The target was the antibiotic biosynthesis monooxygenase from Gaiella occulta.

Target sequence: MQALEMARFRVAPERVTEMREKRKVALEALRGEFPGLVSEQLVRLDERTWMDLIVWDTRETADTAAERAPQIPEAAAYFGALDEVVAMEHGEVVHSG

Starting antibody Fv, with each chain numbered sequentially: VH: EVQLVQSGAEVKKPGASVKVSCKASGYTFTNYDMYWVRQAPGQGLEWIGEIDPAKGIANFNEKFKSRATLTVDTSTSTAYLELSSLRSEDTAVYYCARSSELPYWGQGTLVTVSS VL: DIQMTQSPSSLSASVGDRVTITCKASQNIYFFLAWFQQKPGKAPKGLIRSGSELQSGVPSRFSGSGSGTDFTLTISSLQPEDFATYYCQQSLELPLTFGQGTKVEIK

In silico complex, binder last:
């Protein structure tokens, strides 16, 4: 079963360009480290609230990535570009259209 | 330069209320939450709550929820903490801080509650 | 609520010593941890965000490490101006919570 990672975060509008550049670099590093990264979407919920939606091939891959991401410099740099993490959750993907 | 300037020290009697102001400058006021922290004499830091200045929505530490009110005036870029039903244990320095993993802090406001 | 436990509660060290302060979270906070310095009569000052990112203007003798539940603040060569109380704070979830503080005294 695929797993969905849902991270809701805030970033001030003036920092959005930095955030998006660092996110791009972080995703390249994560794909290299974790072949099980299936897809990613970045969603804007309001002027400063965003959601990262990452599909992993299994929940085990998602858990391993969450445990190891803090030690990956590019991922740490991306998280350092965020003002605040509001929530971080995982779910099971039961249907895709 | 980001600055948070708080109102002056207050002396209150038990049962009264206090309202502390925090005027922000050097950034877009509505782009960051404002949170409030207090520090009793010789004690550590205690988070009271935060407010989203664009939406006016506040979140509170449950300890303070029944007595604390957080508001903003976006036209003056000023945040307010009001704490009611004051007790002697509310004697503390009250700080505002711009919410982030590494917030900018106001200078603090001493509130003394004594009979 | 996420509890943050610092150790030691206080320490004495000489100028030039390496000082290490630890902070333990009651649950996984990934790297959503900040370190603050507070001198007597002053507001706290941010030192490190995201577990290891130095704030601009903070001397390079300060460093942070760790992730998950165990975090460390290190001062590589203690200076007279580093006499202060240090706090960690988690920023993963509300209510935001602080460690109880570590007072660093210089002999």
């Amino acid at each position: 079963m695929q797993a969905l990672e849902m991270a809701r975060f805030r970033v001030a509008p003036e920092r959005v360009t930095e955030m998006r550049e660092k996110r791009k670099v972080a995703l390249e590093a994560l794909r290299g480290e974790f072949p099980g990264l299936v897809s990613e979407q970045l969603v804007r919920l309001d002027e400063r609230t965003w959601m990262d939606l990452i599909v992993w091939d299994t929940r085990e891959t998602a858990d391993t990535a969450a445990e190891r991401a803090p030690q990956i410099p590019e991922a740490a740099a991306y998280f350092g570009a965020l003002d605040e993490v509001v929530a971080m959750e995982h779910g099971e993907v039961v249907h895709s259209g | 330069e980001v600055q948070l300037v708080q109102s002056g020290a207050e002396v209150k009697k038990p049962g009264a209320s206090v309202k502390v102001s925090c005027k922000a400058s050097g950034y877009t006021f509505t782009n960051y939450d404002m949170y409030w922290v207090r520090q009793a004499p010789g004690q550590g830091l205690e988070w009271i709550g935060e407010i989203d200045p664009a939406k006016g929505i506040a979140n509170f530490n449950e300890k303070f929820k029944s007595r604390a009110t957080l508001t903003v005036d976006t036209s003056t870029s000023t945040a307010y903490l009001e704490l009611s039903s004051l007790r002697s244990e509310d004697t503390a320095v009250y700080y505002c801080a711009r919410s982030s993993e590494l917030p900018y802090w106001g200078q603090g406001t001493l509130v003394t509650v004594s009979s | 609520d996420i509890q943050m436990t610092q150790s030691p509660s206080s320490l004495s060290a000489s100028v030039g010593d390496r000082v290490t302060i630890t902070c333990k979270a009651s649950q996984n906070i990934y790297f959503f941890l900040a370190w603050f310095q507070q001198k007597p009569g002053k507001a706290p000052k941010g030192l490190i965000r995201s577990g290891s990112e130095l704030q601009s203007g903070v001397p390079s003798r300060f460093s942070g490490s760790g992730s998950g539940t165990d975090f460390t603040l290190t001062i590589s060569s203690l200076q007279p101006e580093d006499f202060a109380t240090y706090y960690c704070q988690q920023s993963l979830e509300l209510p935001l919570t602080f460690g109880q503080g570590t007072k660093v005294e210089i002999k």

Every structure and binding effect you will meet here was computed, not measured.

The first variant combined VH E50V, VL R49Y and VL L92I. With these in place, the binder was predicted to underperform the starting design, our first incumbent, by a wide margin. VH E50 had sat near the like charge of target E84, and VL L92 had grazed target V85 and V86. VL R49, a framework residue, had hydrogen-bonded to the target backbone at G80 and L82. The variant could not be placed reliably, and we could not single out a responsible mutation.

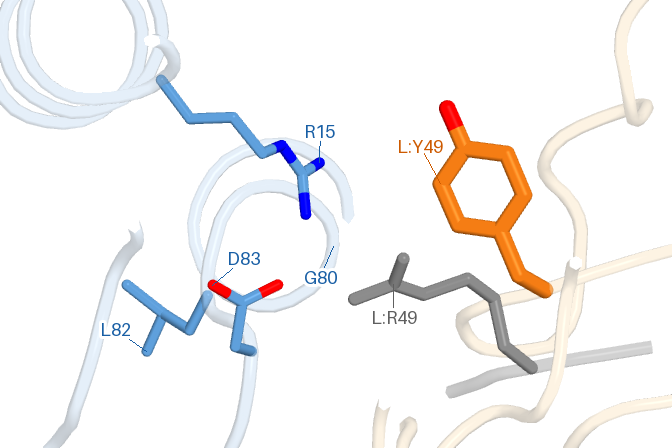
VL R49Y beside target R15, G80, L82 and D83, with the old side chain gray, the new one orange and target residues blue. Only one of the repeated predictions is pictured each time, with dashes for its possible hydrogen bonds; a bond that most other predictions lack is treated as absent in the text.

The variant carrying VH T30P, VH Y32S and VL E53V was predicted to bind far less avidly than the incumbent. VH T30 and VL E53 had only brushed the target, but VH Y32, in CDR-H1, had rested against target A12 and D83 and hydrogen-bonded to E14. Serine has neither that ring nor that reach, which made it a suspect. Still, there was no trustworthy pose, and the other mutations may have contributed.

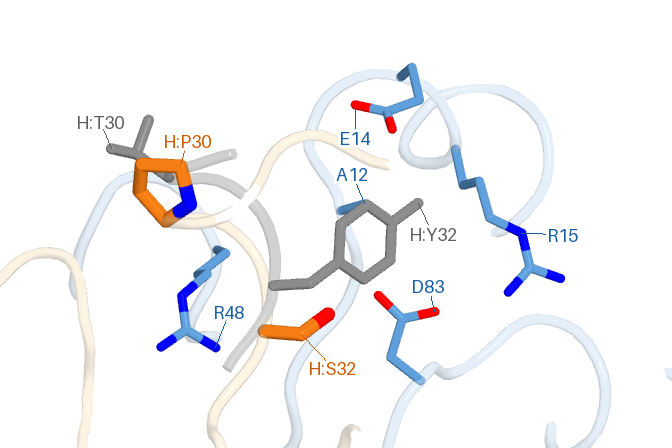
VH Y32S and T30P with target A12, E14, R15, R48 and D83.

Under VH S99R, predicted binding was better. The serine in CDR-H3 had scarcely reached target E84, on a strand, whereas arginine lay against it and formed a salt bridge. A long, positive side chain plausibly suited an acid that already had VH D33 and E50 nearby. Elsewhere, VH D52 gained a salt bridge to target R10 and VH E101 gained contacts with target R15 and D83, while VL Y30 lost target M88. This became the incumbent.

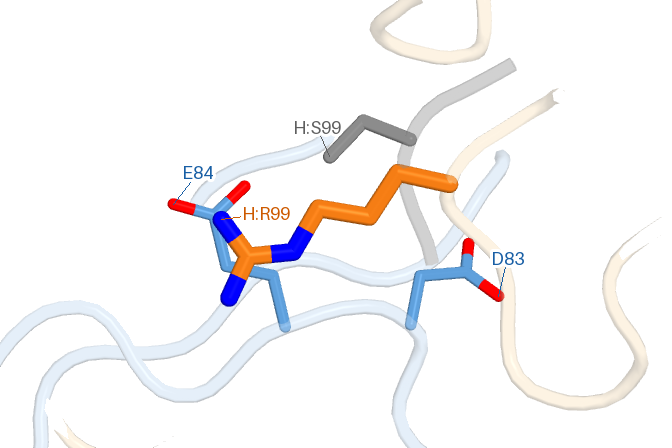
VH S99R with target D83 and E84.

With VH P53L in place, the binder was predicted to roughly match the incumbent. The CDR-H2 proline had only skimmed target R48, and leucine made no lasting contact, so there seemed to be little at stake here. We kept the proline.

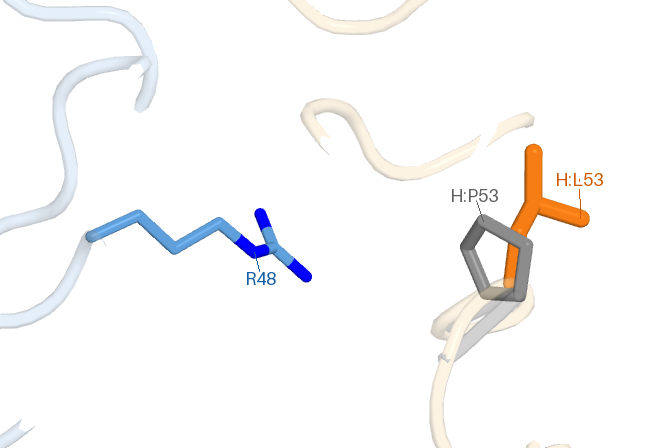
VH P53L with target R48.

The VH N31E variant was expected to bind far less avidly than the incumbent. The CDR-H1 asparagine had leaned on target P13 and hydrogen-bonded to E14, both in a loop. Glutamate cannot donate that bond, and it would bring a negative charge toward E14. That was a reasonable explanation, though no dependable pose emerged to confirm it. Asparagine stayed.

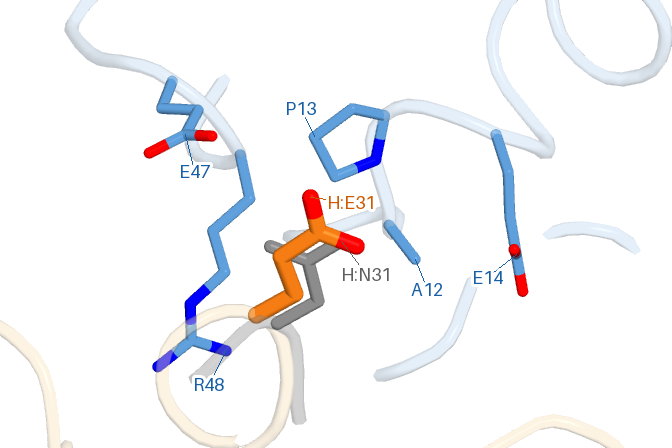
VH N31E with target A12, P13, E14, E47 and R48.

Under VH D33A, predicted binding was much worse. This CDR-H1 aspartate had formed salt bridges with target R10 and R48, despite lying near the like charge of E84. Alanine offers those arginines no polar partner, and the model no longer settled on a convincing complex. The position apparently needed more than a methyl group, and the mutation was dropped.

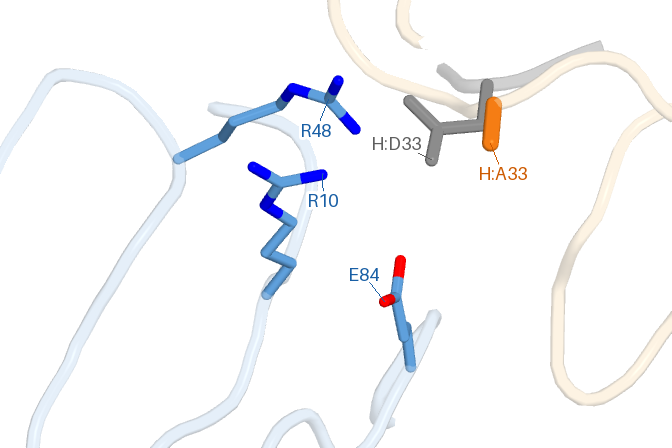
VH D33A, laid onto the earlier design's pose, with target R10, R48 and E84.

With VH Y32V, VL F32Y and VL L92M in place, the binder was predicted to fall far short of the incumbent. Valine could not supply the hydrogen bond from VH Y32 to target E14. VL F32 had nestled against target F79, V85 and M88, a greasy surface where an added hydroxyl might be unwelcome, while VL L92 had been marginal. The pose was again uncertain. Both variants lacking VH Y32 had now fared badly, but neither had changed it alone.

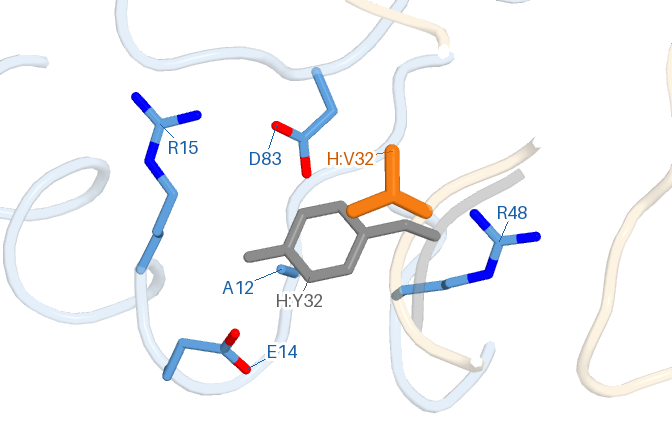
VH Y32V with target A12, E14, R15, R48 and D83.

The VH E101S variant was predicted to bind more avidly than the incumbent. The CDR-H3 glutamate had formed a salt bridge with target R15, touched A81 and made a backbone hydrogen bond to D83. Serine kept the A81 contact and the backbone bond, and hydrogen-bonded to both R15 and D83. VL Y30 also recovered target M88. Why would giving up a salt bridge help? Perhaps because a small, neutral hydroxyl can serve a base and an acid together, where a carboxylate suits only the base. We carried this forward.

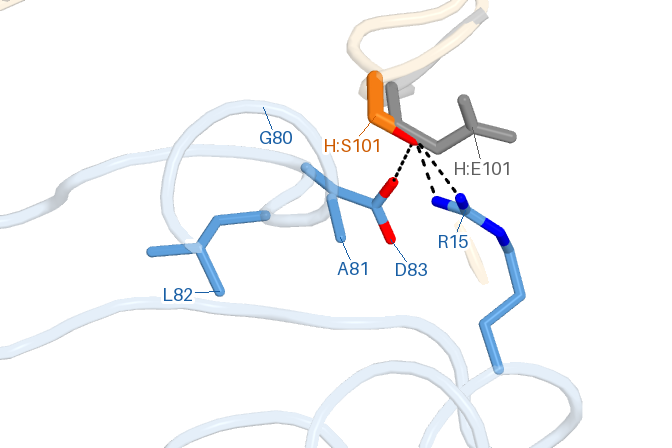
VH E101S with target R15, G80, A81, L82 and D83.

Under VH T30S, predicted binding was essentially unaffected. Threonine and serine both just grazed target R48, so the missing methyl group seemed to matter little. VL F31 picked up a contact with target A69, without evident benefit, and the incumbent stood.

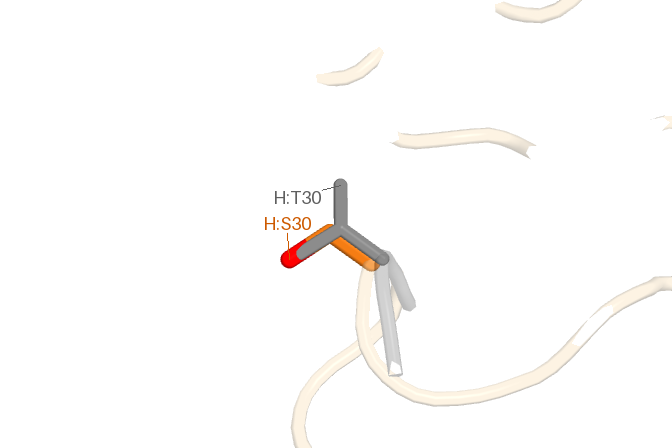
VH T30S, with no target residue close enough to be drawn.

With VL S50F in place, the binder was predicted to underperform the incumbent. The CDR-L2 serine already touched target F79, on a helix, and phenylalanine found no additional partner. Meanwhile, VH S101 lost its hydrogen bond to target R15, its contact with A81 and its backbone bond to D83. The bulky ring may have shifted the fit at the expense of CDR-H3. Serine stayed.

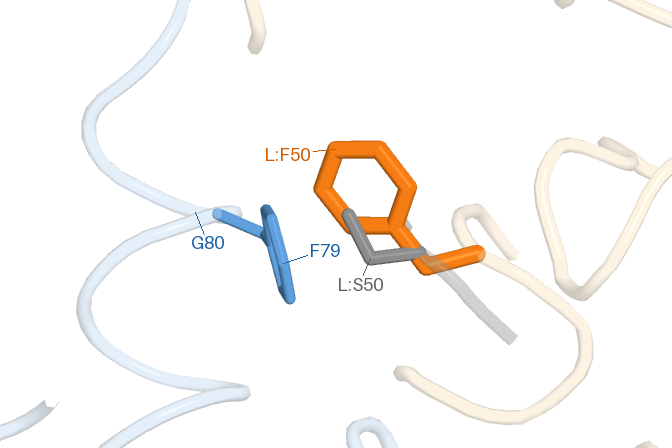
VL S50F with target F79 and G80.

The VH R99N variant was expected to bind less avidly than the incumbent. Asparagine still hydrogen-bonded to target E84, but the salt bridge and the close packing were gone. In this setting, a hydrogen bond alone seemed an incomplete substitute, so we kept arginine.

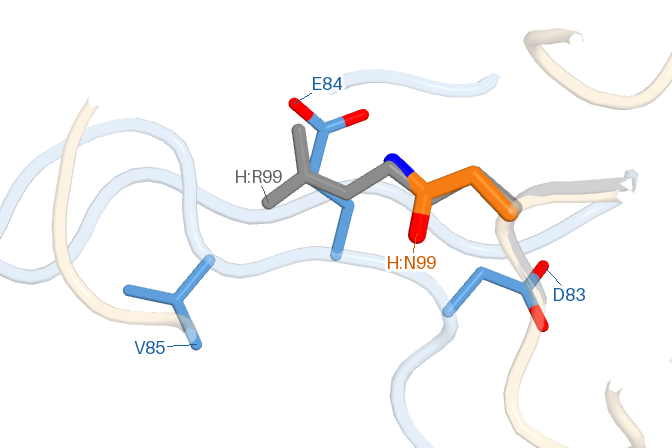
VH R99N with target D83, E84 and V85.

Under VL F31W, predicted binding was better. The CDR-L1 phenylalanine had lain against target P70 and F79. Tryptophan held on to both and also reached A66 and M88, spanning helix and strand residues. The larger ring presumably covered this hydrophobic patch more completely. This became the incumbent.

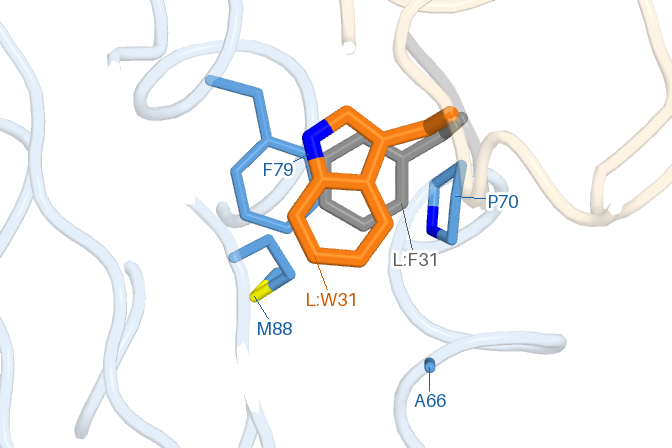
VL F31W with target A66, P70, F79 and M88.

With VL R49L in place, the binder was predicted to be about level with the incumbent. Arginine had touched target G80 and hydrogen-bonded to the backbone of L82, whereas leucine made no persistent contact. VH S100 gained a contact with target D83, and VH D52 lost its salt bridge to R10. So VL R49 appeared dispensable here, although replacing it brought no advantage and it was retained.

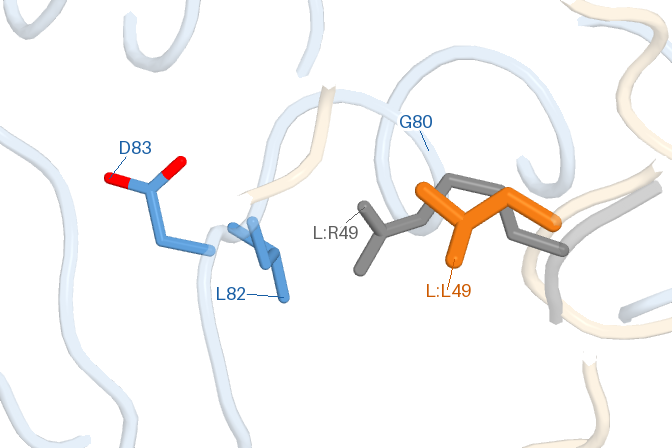
VL R49L with target G80, L82 and D83.

The variant combining VH D33N, VL G51A and VL E53N was predicted to bind more avidly than the incumbent. VH N33 traded the salt bridges to target R10 and R48 for a hydrogen bond to R48, and removed a negative charge near E84. Unlike alanine, it remained polar, which may explain why it was tolerated. VL N53, in CDR-L2, settled against target A76 and hydrogen-bonded to its backbone, where glutamate had only brushed the helix. VL position 51 made no regular contact before or after.

Elsewhere, VH D52 lost its salt bridge to target R10, VH K55 was no longer close to that arginine's like charge, and VL R49 lost its packing against target G80. No single mutation could take the credit, and all three went forward.

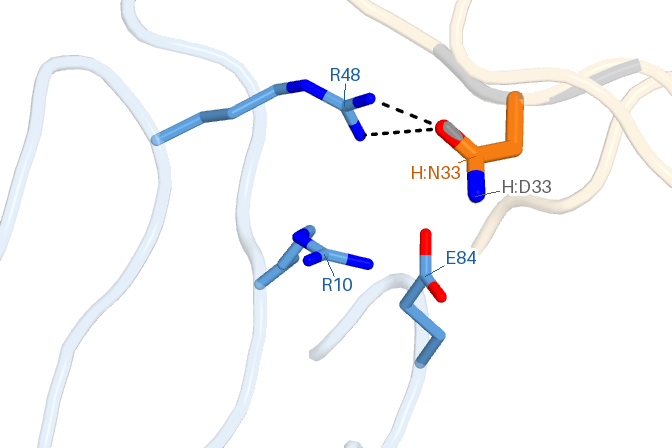
VH D33N with target R10, R48 and E84.

Under VH R99N, tried on this new incumbent, predicted binding was about the same. This time asparagine both hydrogen-bonded to target E84 and lay snugly against it. VL R49 gained a hydrogen bond to the backbone of target D83, and VL N53 shifted its packing from target A76 to G80. Perhaps the positive charge mattered less once VH D33 had been neutralized, though that was only an inference. Arginine stayed.

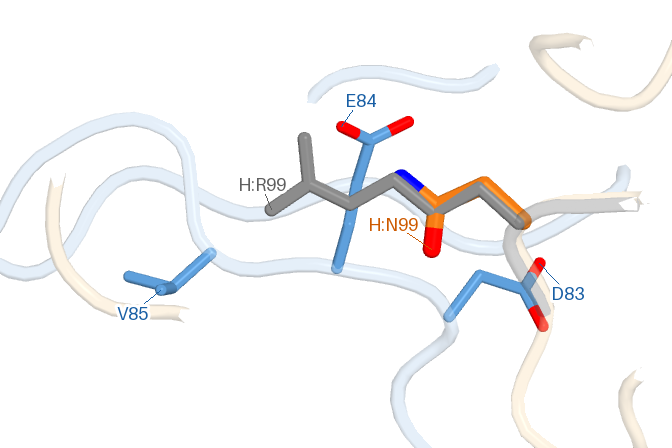
VH R99N with target D83, E84 and V85.

The best design overall therefore carried VH D33N, S99R and E101S with VL F31W, G51A and E53N. Its modelled interface was confident, and it was predicted to bind far better than the starting design.

Final sequence: VH: EVQLVQSGAEVKKPGASVKVSCKASGYTFTNYNMYWVRQAPGQGLEWIGEIDPAKGIANFNEKFKSRATLTVDTSTSTAYLELSSLRSEDTAVYYCARRSSLPYWGQGTLVTVSS VL: DIQMTQSPSSLSASVGDRVTITCKASQNIYWFLAWFQQKPGKAPKGLIRSASNLQSGVPSRFSGSGSGTDFTLTISSLQPEDFATYYCQQSLELPLTFGQGTKVEIK

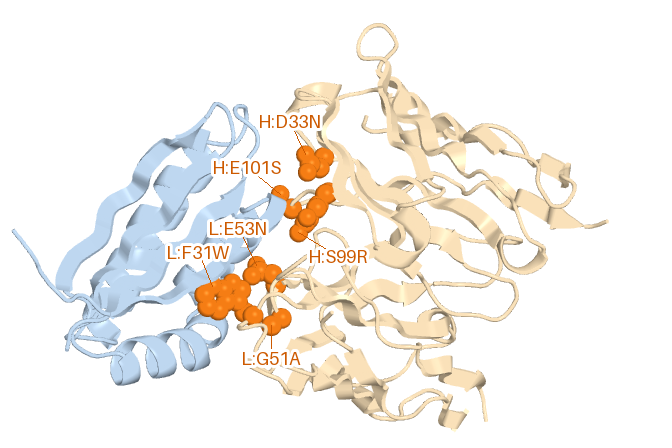
The whole final complex, with the target pale blue, the binder pale orange and the side chains that differ from the start as orange spheres.

So what did this target want? On the charged side, the predictions favored arginine at VH 99 against target E84, with asparagine matching it only in the later background. They favored a small hydroxyl at VH 101 between target R15 and D83, and a polar side chain at VH 33 facing target R48. VH N31 and Y32 held the target loop around E14 in every incumbent, and VH D52 and K55 paired with target R48 and D46.

On the hydrophobic side, the predictions favored tryptophan at VL 31 across target A66, P70, F79 and M88, flanked by the aromatic VL Y30 and F32. They also favored keeping VL 50 small, while asparagine at VL 53 had support only as part of a combination. They argued against glutamate at VH 31, alanine at VH 33 and phenylalanine at VL 50, and, less certainly, against giving up the tyrosine at VH 32.